# Side-chain swaps in a minibinder against a Xylariales RlpA-like protein

The target was the RlpA-like protein double-psi beta-barrel domain-containing protein from Xylariales.

Target sequence: MQSFTKIALAIAATAGLVSAAPATSPVALESRQTMTGDLTYYAPGLGACGVYNSESDAIVALSWQLFDQYTPNGNPNLNSLCGRQIQINLGGNSAVVTVEDRCQGCQPNDLDVPVGVFSQLADPNVGRTQMTWSWI

Starting binder: QSSEELLKHAFKVMLSAAEKGYDVKHMRPSISLAESMTPEVKEAFEKIQSMSLEEMKELAEKLEKSDDIFEALQ

Modelled complex:
Amino acid sequence: MQSFTKIALAIAATAGLVSAAPATSPVALESRQTMTGDLTYYAPGLGACGVYNSESDAIVALSWQLFDQYTPNGNPNLNSLCGRQIQINLGGNSAVVTVEDRCQGCQPNDLDVPVGVFSQLADPNVGRTQMTWSWI
Amino acid sequence: QSSEELLKHAFKVMLSAAEKGYDVKHMRPSISLAESMTPEVKEAFEKIQSMSLEEMKELAEKLEKSDDIFEALQ
Repeated sequence: MQSFTKIALAIAATAGLVSAAPATSPVALESRQTMTGDLTYYAPGLGACGVYNSESDAIVALSWQLFDQYTPNGNPNLNSLCGRQIQINLGGNSAVVTVEDRCQGCQPNDLDVPVGVFSQLADPNVGRTQMTWSWI
Repeated sequence: QSSEELLKHAFKVMLSAAEKGYDVKHMRPSISLAESMTPEVKEAFEKIQSMSLEEMKELAEKLEKSDDIFEALQ
């Protein structure tokens, strides 16, 4: 005789005529969420979003694990994360950057930025340092 | 086009950063260059990355006269 009590998770299907429209979108919940990862810097060029960038651009490369979830039909230029902004925080410093690229050597919450962005947050001689970030 | 052009662009970025006093030893390649990394390209990127500012300026002068970065790195 099985003794496993199944606790039915009653997903209350609210009648969605008026009140089912979420005032807080998944984007709003995303922007409240803080991620922790490693920050590195790189030499930008032609990015995964299809734009050439330089060291002076306020941009970011997201991990391949995060970026690729939003790449339709294998075309990274059509990725819906392209052009979105994040805020990076490290100590008392912050930077706002635009997603333009994909980082092949990153762990899921790591960020790769041009050295000009990195230097706003930490001494480039450290090479790699922990930071936090959130969607805007 | 290709990996050679991407490598020349990466060199220009590294030189510009070095001229501003930034250490480029930890600078990573762009995704486009990383996807084009043969052993030859990887060696060249790492060689440039280890150069002093003076060496990079010498490479830049060679590239003004020759368009072949692999030859210029010899």

Every structure and binding verdict here is a prediction from a modeled interface, not a measurement.

1. The loop swaps p.Met27Phe + p.Arg28Ser were predicted to diminish binding, so the starting design remained the incumbent. Phe27 kept methionine's contacts with target Tyr41, Tyr42 and Val115 but lost Ala43. Ser28 offered target Asp112 a hydrogen bond where arginine had made a salt bridge, and dropped the bonds to the target backbone at Ala43 and Gly105. The binder's first helix also let go of target Glu55.

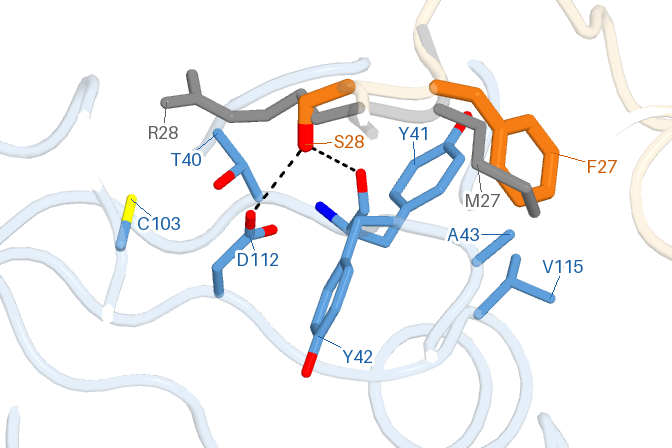
The swaps p.Met27Phe + p.Arg28Ser, with old side chains gray, new ones orange, and target residues including Tyr41, Tyr42 and Asp112 blue. In every panel, a dashed line is a polar contact in that particular model; the text follows the consensus of the predictions, so the two can differ.

2. On its own, p.Arg28Ala had a strongly negative predicted effect. The variant could not be placed reliably on the target. Arginine had lain against target Thr40 and Tyr42 and paired with Asp112, so its length and charge probably both mattered, despite the like charge of target Arg128 nearby.

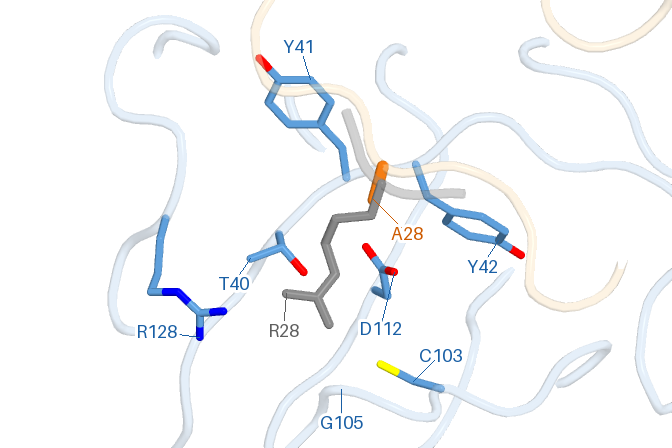
The swap p.Arg28Ala with target Thr40, Tyr42, Asp112 and Arg128.

3. The combination p.Met27Phe + p.Ser30Asn + p.Ile31Met was predicted to boost binding and became the incumbent. Phe27 covered the same target residues as methionine. Asn30, also in the loop, stayed against target Tyr42 and hydrogen-bonded to the Ala43 backbone, but left Pro44. In the second helix, Met31 traded isoleucine's contact with target Gln104 for Ala48 and Arg102. Its longer, flexible chain may have helped, though no swap was isolated.

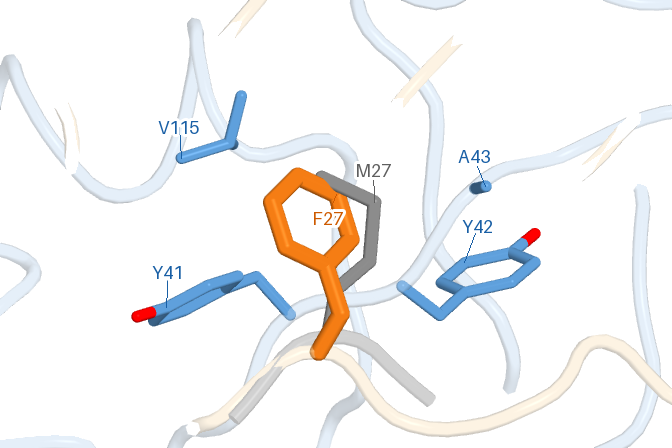
The swap p.Met27Phe with target Tyr41, Tyr42, Ala43 and Val115.

4. The pair p.His9Glu + p.Arg28Ile was predicted to be very harmful. No trustworthy complex emerged. His9, in the first helix, had hydrogen-bonded to the backbone of target Pro44. A charged glutamate cannot donate such a bond, and isoleucine cannot pair with target Asp112, so either swap could have been responsible.

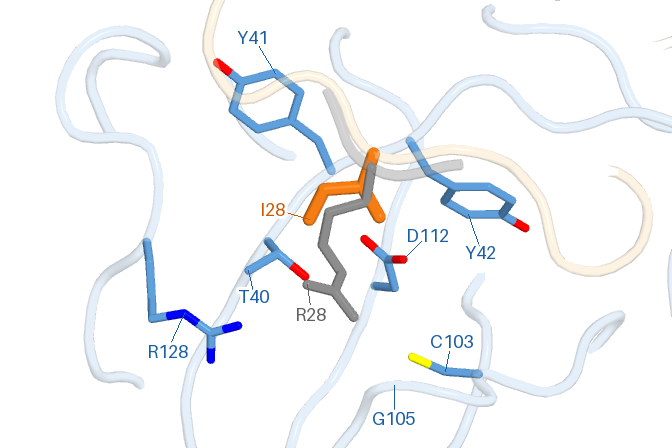
The swap p.Arg28Ile, laid onto the earlier design's pose, with target Thr40, Tyr42 and Asp112.

5. Taken alone, p.His9Phe was predicted to diminish binding sharply. The phenyl ring only grazed target Pro44 and Tyr52, and the hydrogen bond to the Pro44 backbone was gone. This suggested that the site needed histidine's polar nitrogen more than an aromatic ring as such.

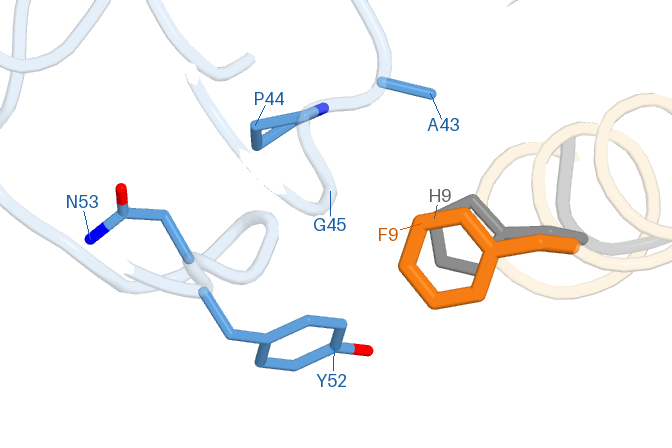
The swap p.His9Phe with target Pro44, Gly45 and Tyr52.

6. For p.Ser16Phe + p.Tyr22Gln + p.Phe27Leu, the predicted effect was strongly negative. The binder's placement was uncertain, leaving only the old contacts to reason from. The swaps removed a first-helix hydroxyl bonded to target Glu55, a loop ring resting on target Val115 and Pro124, and another ring on the patch around target Tyr41. Their costs could not be separated.

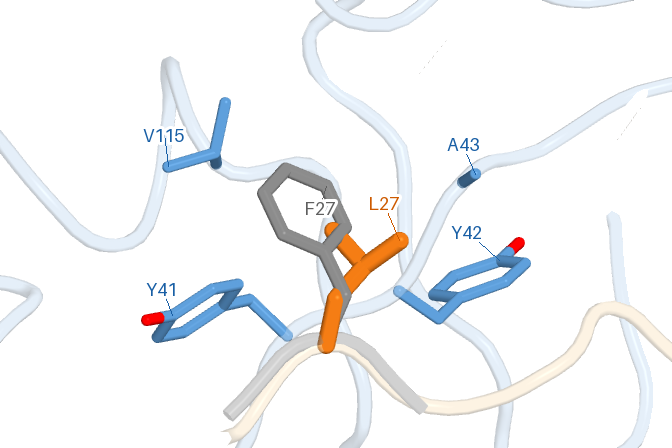
The swap p.Phe27Leu with target Tyr41, Tyr42, Ala43 and Val115.

7. Together, p.Phe27Ile + p.Ser50Gly were predicted to be helpful, and both were carried forward. Ile27 held target Tyr41, Tyr42 and Ala43 but no longer reached Val115. Position 50, in the third helix, had no lasting target contact before or after. Binder Lys20 regained a salt bridge to target Glu55, and Arg28 its packing against target Tyr42, both lost in step 3. The smaller residue at 27 may have let these neighbors settle.

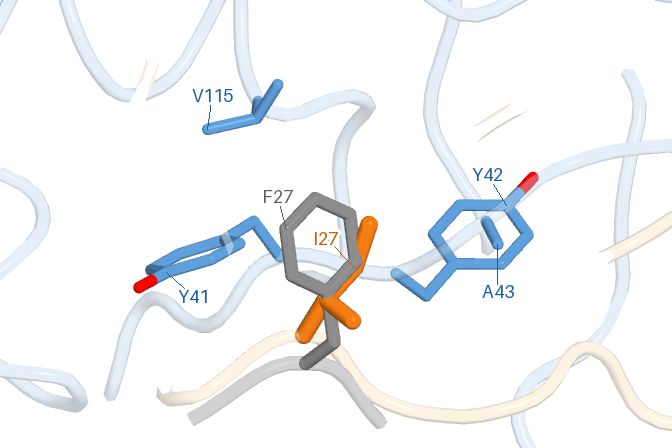
The swap p.Phe27Ile with target Tyr41, Tyr42, Ala43 and Val115.

8. The set p.Asp23Glu + p.Arg28Leu + p.Met31Arg was predicted to diminish binding greatly. It gave no dependable bound arrangement. Asp23, in the loop, had only brushed the target. The likelier costs were leucine's inability to pair with target Asp112 and a new positive charge where Met31 had leaned on target Arg102.

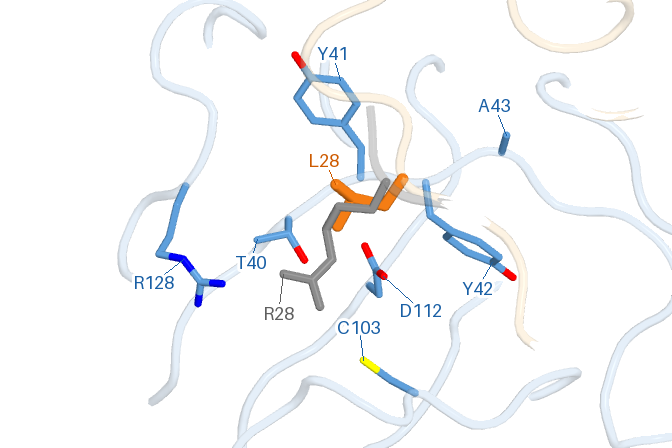
The swap p.Arg28Leu, laid onto the earlier design's pose, with target Thr40, Tyr42 and Asp112.

9. With p.His9Gln + p.Lys20Tyr + p.Asn30Ile, the predicted effect was large and negative. The model found no convincing placement. The replaced residues had supplied a hydrogen bond to target Pro44, a salt bridge to Glu55 and packing against Tyr42, so several attachments were disturbed at once.

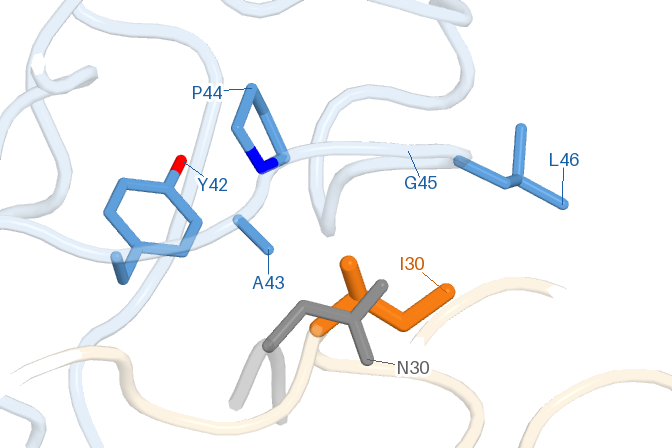
The swap p.Asn30Ile with target Tyr42, Ala43 and Pro44.

10. The swaps p.Arg28Ser + p.Met31Gly were predicted to be severely harmful. The bound geometry was unresolved. Serine lacked the charge that had complemented target Asp112, while glycine left no side chain to rest on target Arg102 and may also have loosened the second helix.

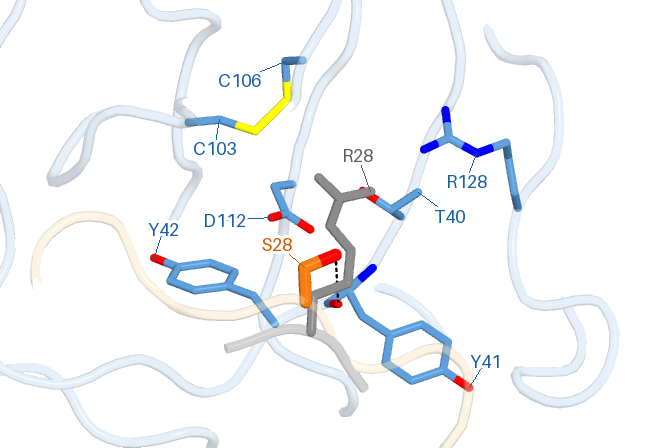
The swap p.Arg28Ser with target Thr40, Tyr42 and Asp112.

11. By itself, p.Met31Tyr had a negative predicted effect. The ring kept target Arg102 and added Ala48 and Pro76. Elsewhere, despite some gains, binder Lys20 lost its salt bridge and binder Tyr22 left target Gly116 and Ser119. Accommodating the rigid ring may have shifted the binder at the expense of more useful contacts.

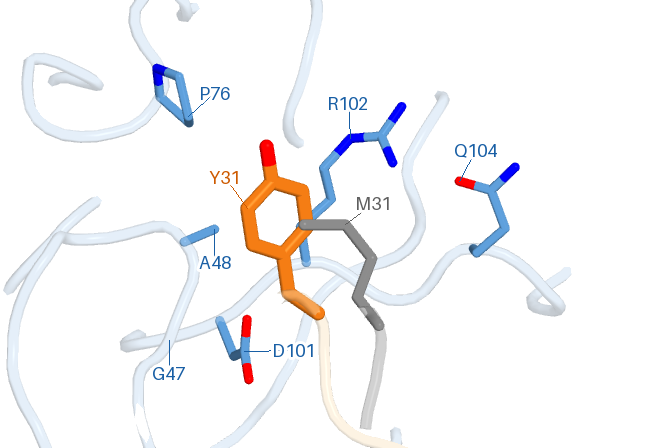
The swap p.Met31Tyr with target Ala48, Pro76 and Arg102.

12. The pair p.Ile27Met + p.Ile48Leu was predicted to boost binding and gave the new incumbent. The restored methionine reached target Val115 while keeping Tyr41, Tyr42 and Ala43, as a longer, unbranched chain plausibly could. Position 48, in the third helix, made no persistent target contact with either residue, though an indirect contribution remained possible.

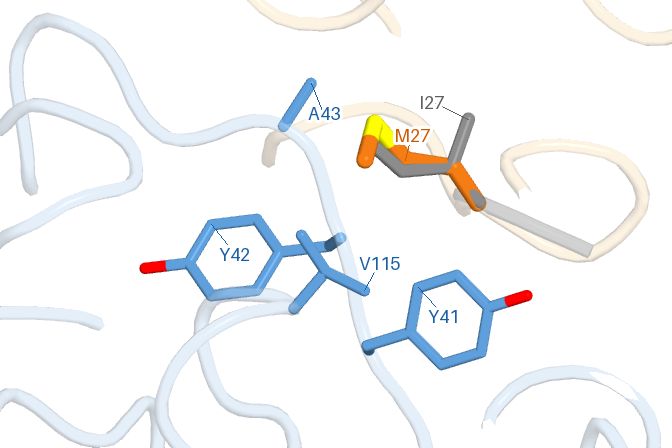
The swap p.Ile27Met with target Tyr41, Tyr42, Ala43 and Val115.

13. The predicted effect of p.Pro29Tyr + p.Ala34Thr + p.Glu35Met was strongly negative. No reliable complex was obtained, and the old contacts explained little: Pro29 had merely skimmed target Tyr42, Ala34 target Gln104, and Glu35 target Arg102 and Gln104. Perhaps proline had helped shape the loop beside binder Arg28.

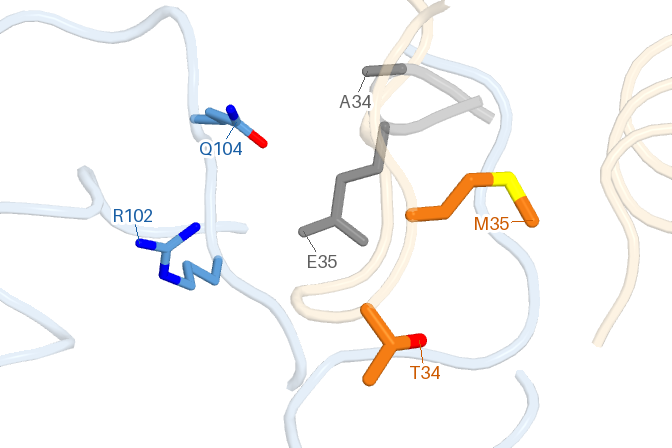
The swaps p.Ala34Thr + p.Glu35Met with target Arg102 and Gln104.

14. The combination p.Lys20Asn + p.His26Arg + p.Met31Ser was predicted to be harmful. Asn20 gave up the salt bridge to target Glu55. In the loop, Arg26 retained target Gly127 but lost histidine's hold on Tyr41 and Asn125. Ser31 stayed on target Arg102 and gained hydrogen bonds to Asp101, but these and other new contacts nearby apparently did not compensate.

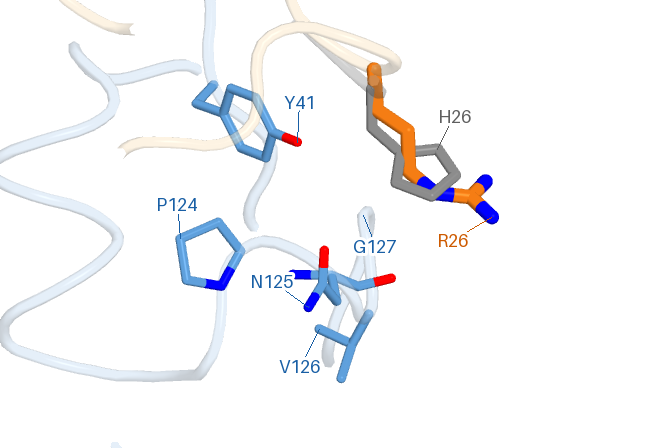
The swap p.His26Arg with target Tyr41, Asn125 and Gly127.

15. Together, p.Arg28Gln + p.Asn30Ser were predicted to diminish binding severely. Gln28 still touched target Thr40 and paired backbone to backbone with Tyr41, but lost the Asp112 salt bridge, the Tyr42 packing and the bonds to Ala43 and Gly105. Ser30 rested on target Tyr42 as asparagine had, which made position 28 the likelier cause.

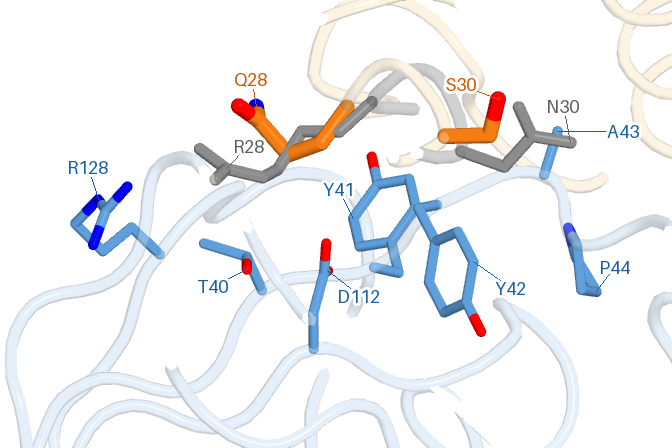
The swaps p.Arg28Gln + p.Asn30Ser with target Thr40, Tyr41, Tyr42 and Asp112.

16. For p.Asn30Val + p.Ala34Ile, the predicted effect was negative. Val30 kept the contact with target Tyr42, and Ile34, in the second helix, still only grazed target Gln104. The added hydrophobic bulk thus found no new partner. Binder His9 lost touch with target Gly45, but otherwise the contacts offered little explanation.

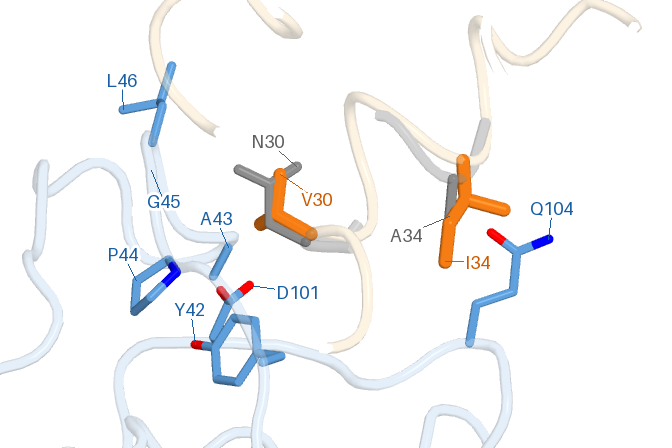
The swaps p.Asn30Val + p.Ala34Ile with target Tyr42, Pro44 and Gln104.

17. The single swap p.Ala10Phe was predicted to be helpful and was kept. In the first helix, alanine had scarcely reached target Ala43, whereas phenylalanine packed against it. The ring probably extended the nonpolar cover that binder Val13 and Met27 already gave that residue. Binder Asp23 also gained packing against target Asn125, and binder Lys25 a hydrogen bond to it.

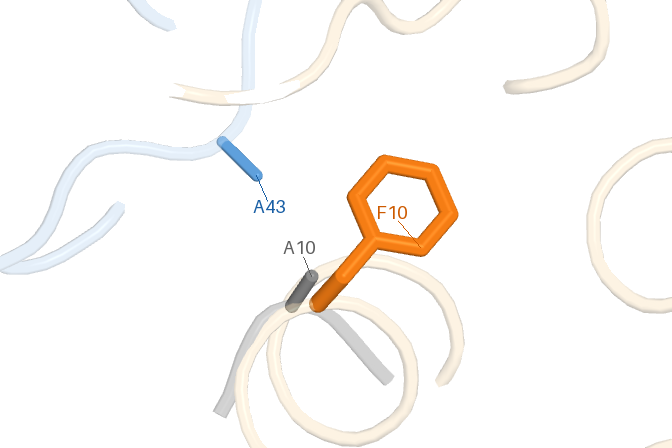
The swap p.Ala10Phe with target Ala43.

18. The swaps p.Asn30Pro + p.Gly50Ser were predicted to be very harmful, and the incumbent stood. Pro30 lay against target Ala43 instead of Tyr42, and binder His9 lost its packing against target Tyr52. Position 50 still had no stable target contact. Proline's constrained backbone may have distorted the loop, though it was not tested alone.

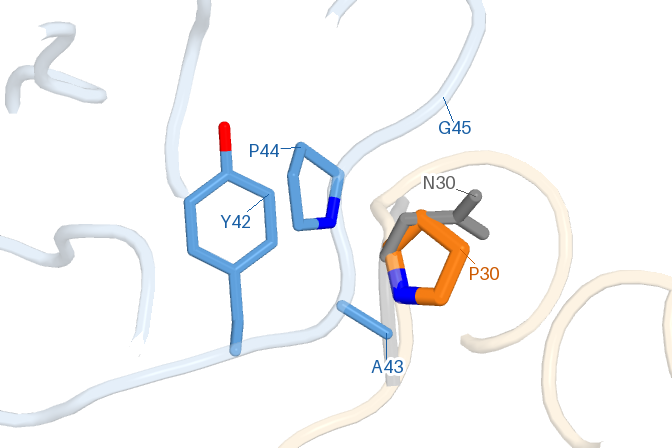
The swap p.Asn30Pro with target Tyr42, Ala43 and Pro44.

The best design overall came from step 17 and differed from the start by p.Ala10Phe + p.Ser30Asn + p.Ile31Met + p.Ile48Leu + p.Ser50Gly. Together these swaps were predicted to boost binding greatly, and the interface was modeled with confidence.

Final binder: QSSEELLKHFFKVMLSAAEKGYDVKHMRPNMSLAESMTPEVKEAFEKLQGMSLEEMKELAEKLEKSDDIFEALQ

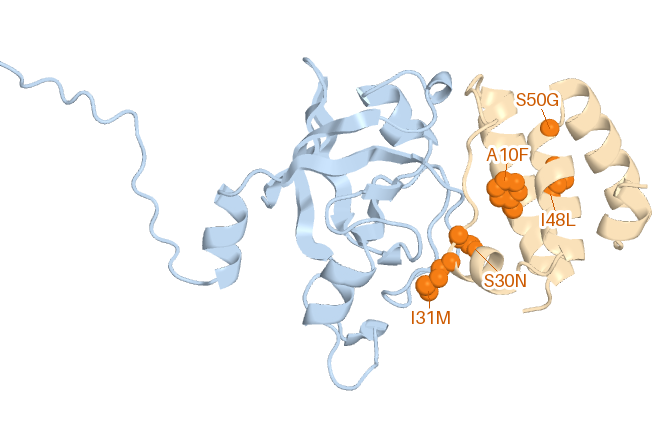
The whole final complex, with the target pale blue, the binder pale orange and side chains that differ from the start as orange spheres.

The predictions favored a binder loop running along target Thr40 to Ala43, with arginine at 28 pairing with the target backbone and forming a salt bridge to Asp112. Every variant lacking that arginine fared worse. Beside it, the best design had a hydrophobic methionine at 27 reaching target Val115, histidine at 26 against target Tyr41 and Asn125, and tyrosine at 22 over target Val115, Gly116 and Ser119. Phenylalanine and isoleucine at 27 also appeared in improved designs. A small polar asparagine at 30 met target Tyr42, and a flexible methionine at 31 met target Arg102.

In the first helix, the predictions favored histidine at 9 bonding to the target Pro44 backbone and phenylalanine at 10 covering target Ala43, with Ser16 and Lys20 retained as polar partners for target Glu55. They argued most directly against removing Arg28, placing phenylalanine at 9 or placing tyrosine at 31. Valine, isoleucine or proline at 30, and replacement of binder Tyr22, His26 or Pro29, were also disfavored, though only ever tried alongside other swaps.